Walking a three-helix minibinder across the strands of a DUF1579 domain-containing protein

The target is a DUF1579 domain-containing protein from Actinomycetes, and the binder is a 70-residue minibinder. The structures, and the effect of each sequence change, were inferred from a structure prediction model, not measured in a laboratory.

Target sequence: MQDVPDPDGEDVTAFASDVRLSGSPDDDHAETWDRPFAEMPASLEGNWSSRWNAEGVEWQQGRGKLSVDGEQVYILFDWDDGTKHGLIEARWNGQDRLIGRYLNLSSPEITRPWVGLIVGAARIDGEHSGGRIDFRRIGAGNGRTR
Starting binder: QEADEFEEEDAAYGWGLNSKQRKEQRKFVKKARKFLALMQKALAEAAAKGESPGSVSMDDLFELLMENMQ

In the starting model, the binder's helices 2 and 3 lie against a face of the target built mostly from β-strands, while helix 1 makes no listed contact. On helix 2, binder F28 spreads over target L87, E89, R101, L103 and T111, Q25 hydrogen-bonds to T111, and M39 rests on H85. On helix 3, binder M58 and F62 cover a patch around target K65 and L76, D59 forms a salt bridge with K65, and L65 touches L87. In the loop between these helices, the backbones of binder G54 and V56 hydrogen-bond to target R63.

The first mutant carried one change in that loop, V56A. It is predicted to strongly destabilize the complex. V56 held target R63 through its backbone, a bond alanine could also make in principle, so the contacts alone do not explain the loss. The model settled on no reliable position for A56. Perhaps the loop needs valine's extra bulk to keep its shape.

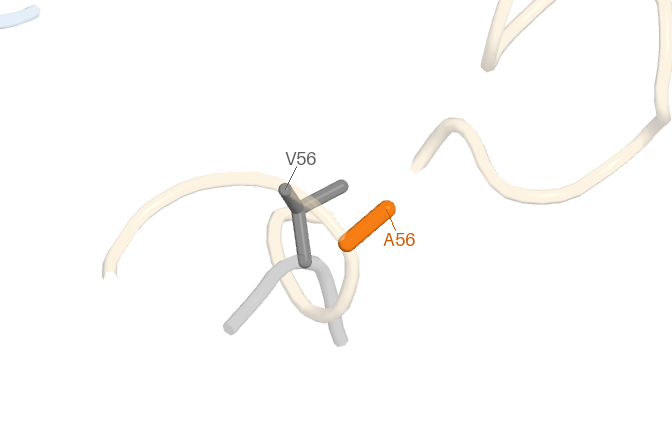
Close-up of V56A, with the old side chain in gray and the new one in orange; target residues would be blue, but none is close enough to be drawn. Dashes in these pictures mark polar contacts in a single prediction; the text goes by what most predictions agree on, which may be fewer bonds.

The next mutant, again built on the starting design, combined V29N + P53Q + Q70H, and is predicted to destabilize the complex. There were gains: binder N29 hydrogen-bonded to the backbone of target E109, and H70 both hydrogen-bonded to and packed against D69. But Q53 lost proline's contact with target G82 and T83, and the neighboring G54 lost its backbone pairing with D81. A plausible reading is that the stiff proline helps hold the loop in place, though the three changes were not separated.

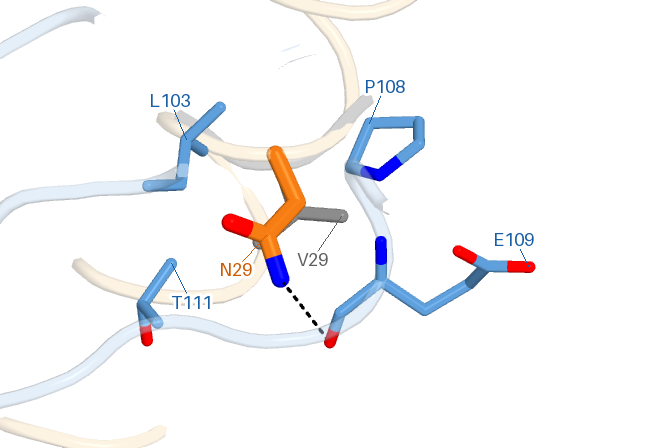
Close-up of V29N, with target residues L103, P108, E109 and T111.

F28M + M39H + M66Q came next, on the same starting design. Together they are predicted to strongly destabilize the complex. F28 had covered five target residues, M39 had sat on target H85 and M66 on Y74; none of the replacements could be placed with confidence. Two of the changes put polar side chains where greasy ones had been, which may have weakened the packing, but no single change can be blamed.

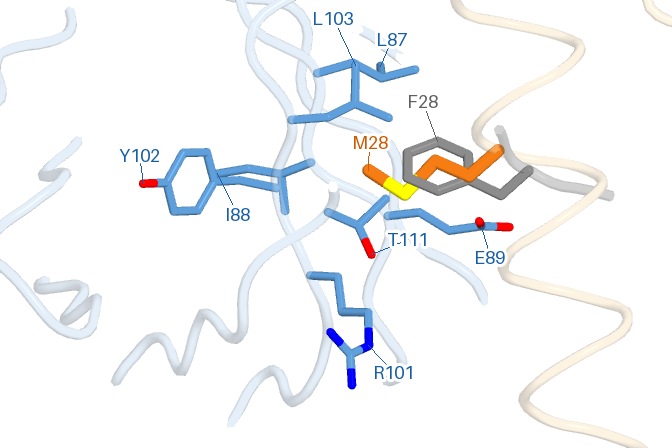
Close-up of F28M, with target residues L87, I88, E89, R101, Y102, L103 and T111.

With M39S + L65V + M66I, still on the starting design, the complex is predicted to be strongly destabilized. The old side chains had touched target H85, L87 and Y74 respectively, and again the new ones had no trustworthy placement. Serine is smaller than methionine and valine is shorter than leucine, so lost reach is a reasonable guess for part of the effect.

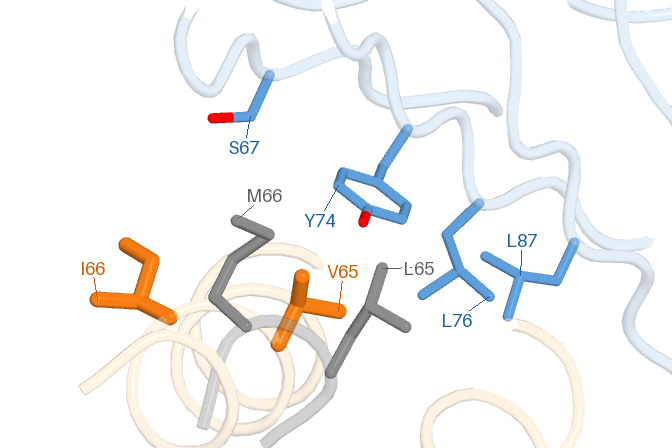
Close-up of L65V and M66I, with the mutant laid onto the earlier design's pose and target residues S67, Y74, L76 and L87.

Another triple mutant of the starting design held Q25L + V56E + L61F. A strong destabilization of the complex is predicted. Q25 had hydrogen-bonded to target T111, V56 had held R63 through its backbone, and L61 had only grazed L76 and H85. Leucine's side chain cannot form hydrogen bonds, so the link to T111 would be lost, but how much that mattered beside the other two changes is unknown.

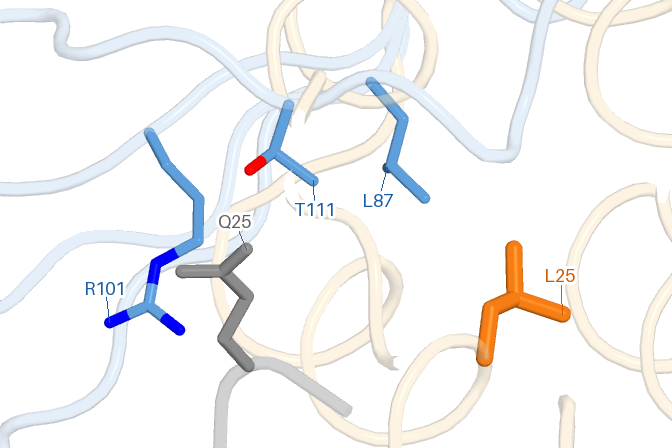
Close-up of Q25L, with the mutant laid onto the earlier design's pose and target residues L87, R101 and T111.

L61T then tested position 61 alone in the starting design, and it is predicted to destabilize the complex. Leucine's light touch on target L76 and H85 disappeared, and the binder shifted on the target's surface. Threonine is smaller and more polar than leucine, so it probably suits this greasy spot on helix 3 less well.

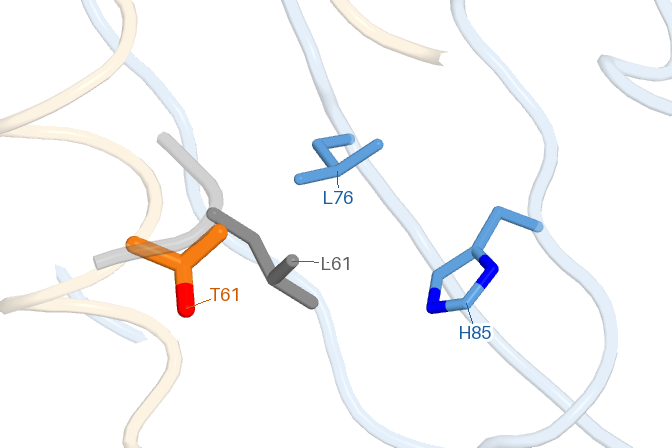
Close-up of L61T, with target residues L76 and H85.

V29R, also a single change to the starting design, is predicted to leave the stability of the complex about the same. Binder V29 had packed against target E109; R29 kept that contact and added T111. Arginine is long and positively charged, which should be at least compatible with the acidic E109, but the wider contact brought no clear benefit. The starting design remained the best design so far.

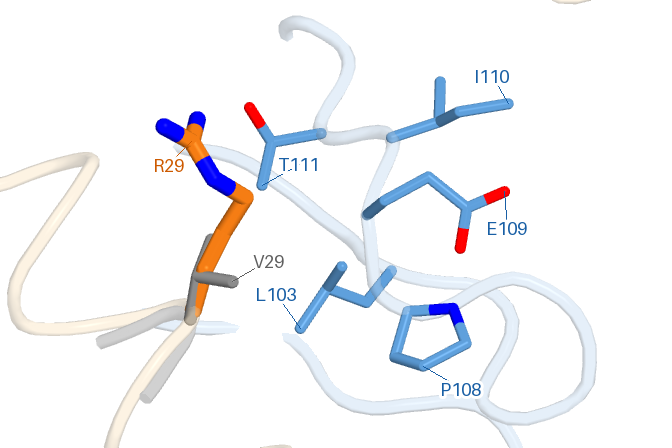
Close-up of V29R, with target residues L103, P108, E109, I110 and T111.

The same arginine returned in V29R + M39L + S55E, which is predicted to stabilize the complex. R29 again reached target E109 and T111, L39 rested on H85 as methionine had, and E55, in the loop, touched nothing steadily. Elsewhere, binder E24 gained a salt bridge with target R91, while Q25 lost its packing on T111. Since V29R alone had changed little, the gain seems to need M39L, S55E or the combination; which one is not known. All three changes were carried forward in the new best design.

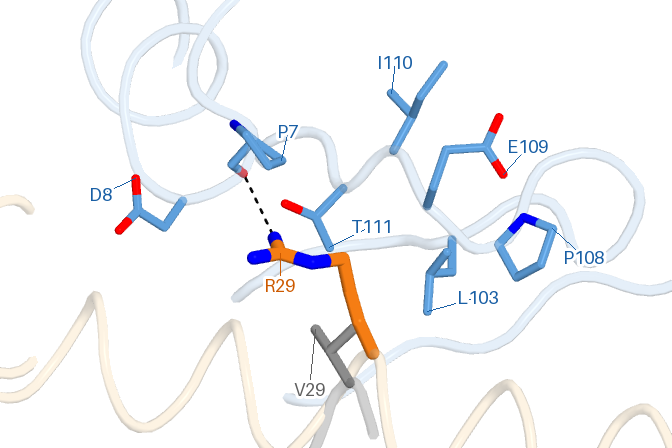
Close-up of V29R in the triple mutant, with the old binder laid onto the new pose and target residues P7, D8, L103, P108, E109, I110 and T111.

On that background, L65F is predicted to make little difference to the stability of the complex. Binder L65 had packed on target L87; F65 kept that and added Y74, and F28 gained a contact with I88. The larger aromatic ring fits among these side chains, but here the added contact did not translate into a clear gain. Leucine stayed.

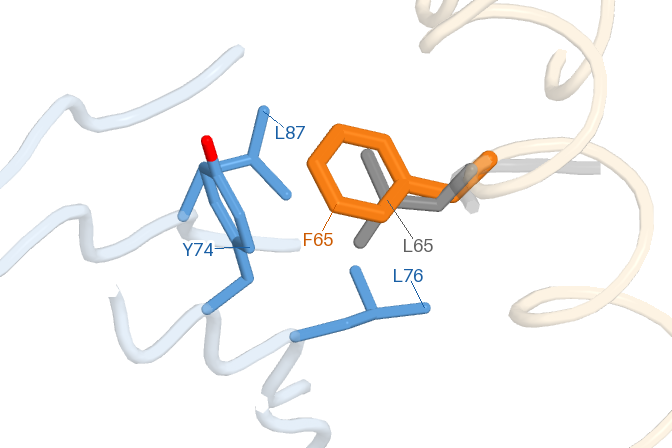
Close-up of L65F, with target residues Y74, L76 and L87.

R22W + E55S + Q70V, in which E55S undid an earlier change, is predicted to destabilize the complex. None of the three positions had a steady target contact before or after, so the contacts do not explain this result.

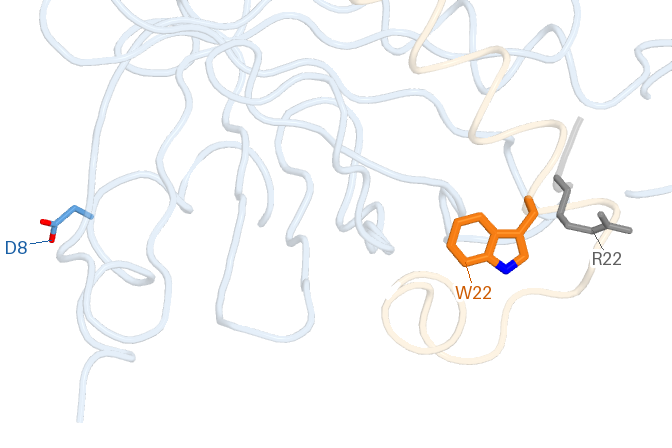
Close-up of R22W, with target residue D8.

The mutant L39I + E55S + M58L is predicted to strongly destabilize the complex relative to the best design so far. I39 still packed on target H85, and L58 still covered R63, K65 and L76, trading D78 for G64. Binder K31 even gained a salt bridge with target E89, though E24 lost the one with R91 and L65 let go of L87. Most contacts survived, so they do not account for so large a loss; subtle differences in side-chain shape may matter.

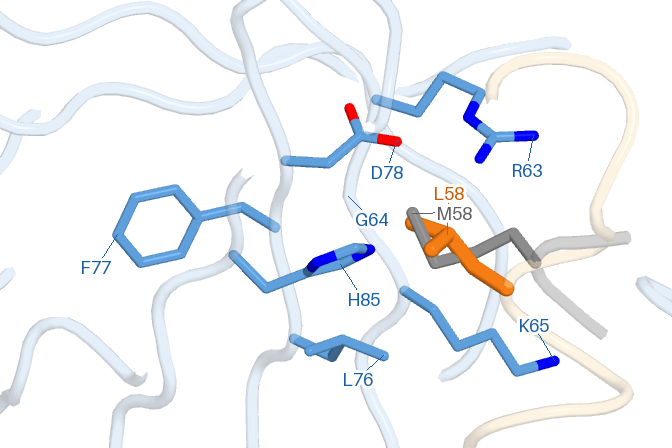
Close-up of M58L, with target residues R63, G64, K65, L76, F77, D78 and H85.

M58F changed position 58 alone, and is predicted to stabilize the complex. Binder F58 kept methionine's contacts with target R63, K65, L76 and D78 and added G64 and F77. The broad aromatic ring probably covers this patch more fully. That appears to outweigh the loss of E24's salt bridge with R91 and of F62's contacts with Y74 and I75. M58F joined the best design so far.

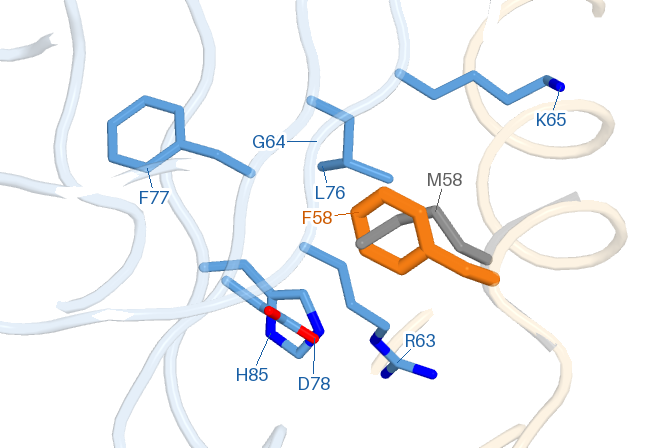
Close-up of M58F, with target residues R63, G64, K65, L76, F77, D78 and H85.

Next, Y13I + F58K + D59W were made together in the improved design, and are predicted to strongly destabilize the complex. K58 formed a salt bridge with target D78 and hydrogen bonds to H85 and the backbone of G82, while W59 took over the patch F58 had covered. But D59's salt bridge with target K65 was gone, and the whole pose shifted. Position 13 touched nothing either way. Losing the acid opposite K65 may have contributed, though the changes cannot be told apart.

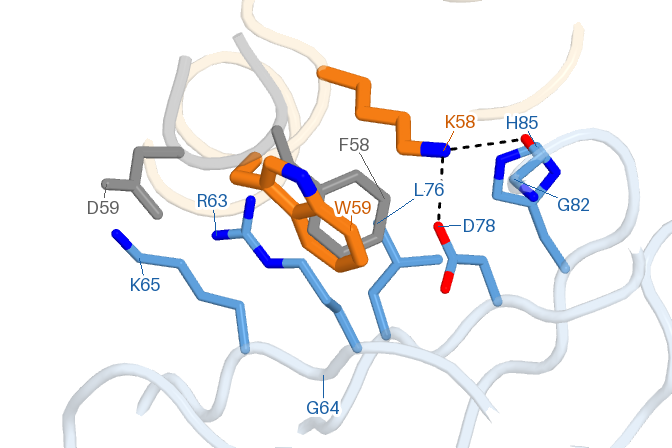
Close-up of F58K and D59W, with the old binder laid onto the new pose and target residues R63, G64, K65, L76, D78, G82 and H85.

A32V, a single change on helix 2, is predicted to strongly destabilize the complex. Both alanine and valine packed on target L103, yet the pose moved: binder F35 lost L76 and L105, and L39 lost H85. Valine is bulkier than alanine, so it may crowd this close approach and push its neighbors off their contacts.

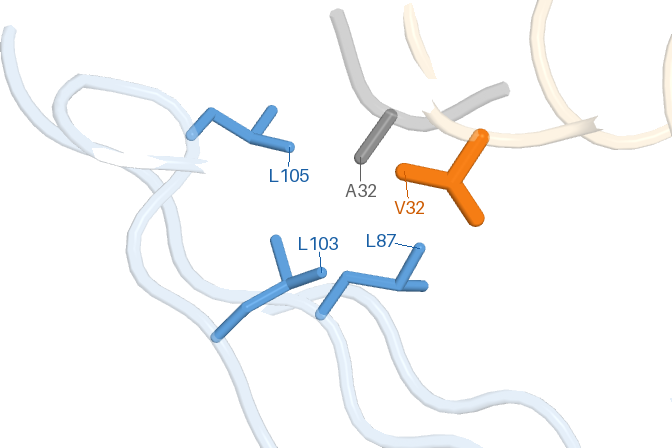
Close-up of A32V, with target residues L87, L103 and L105.

L65F was then tried again, now beside F58 instead of M58, and here it is predicted to stabilize the complex. Binder F65 packed on target Y74, I75, L76 and L87, where leucine had reached only L87. The wider aromatic contact is a likely reason, and the earlier neutral result suggests that its value depends on the neighboring side chains. L65F was carried forward.

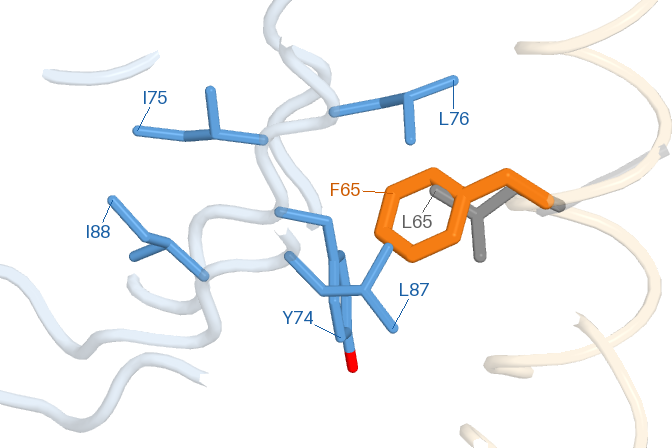
Close-up of L65F beside F58, with target residues Y74, I75, L76, L87 and I88.

A3L, on helix 1, is predicted to leave the complex about as stable as before. Neither alanine nor leucine touched the target, which fits the small effect. The best design so far kept A3.

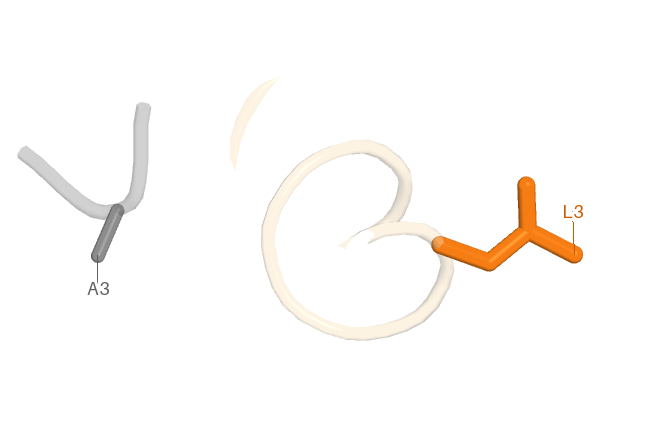
Close-up of A3L, with the old binder laid onto the new pose and no target residue close enough to be drawn.

The best design overall therefore carries V29R + M39L + S55E + M58F + L65F, and its complex is predicted to be far more stable than the starting one.

Final binder: QEADEFEEEDAAYGWGLNSKQRKEQRKFRKKARKFLALLQKALAEAAAKGESPGEVSFDDLFELFMENMQ

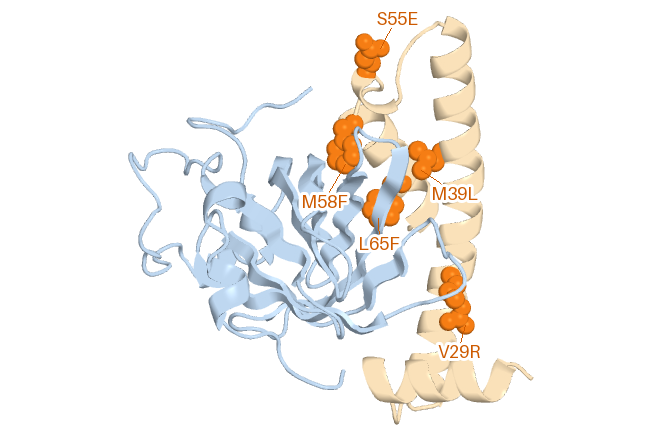
The whole final complex, with the target in pale blue, the binder in pale orange and the side chains that differ from the start shown as orange spheres.

What does this target want from a binder? The predictions favor greasy, well-fitted side chains over its strands, framed by a few polar contacts. On helix 3, position 58 favors phenylalanine over target R63, G64, K65, L76, F77 and D78. Position 65 also favors phenylalanine, against Y74, I75, L76 and L87, but the benefit was clear only with F58 in place. Leucine is the safer choice at 61, where threonine alone cost stability. D59 pairs its charge with target K65, and M66 packs on S67 and Y74; replacements at both failed only in company, so the case for keeping them is weaker.

On helix 2, position 32 needs to stay small, since valine alone was costly. F28 covers a wide area from target L87 to T111, Q25 hydrogen-bonds to T111, and L39 rests on H85; keeping all three is sensible, though their replacements were never tested alone. Arginine is tolerated at 29, next to target E109. In the loop, V56 should stay, and P53 probably should too. E55 arrived with a gain and was reversed in two losing mutants, which hints at a benefit but does not prove one.

What to avoid, then, is bulk at 32, trimming at 56 and a small polar side chain at 61. New contacts are not enough by themselves: several mutants gained hydrogen bonds or salt bridges and were still predicted to be less stable.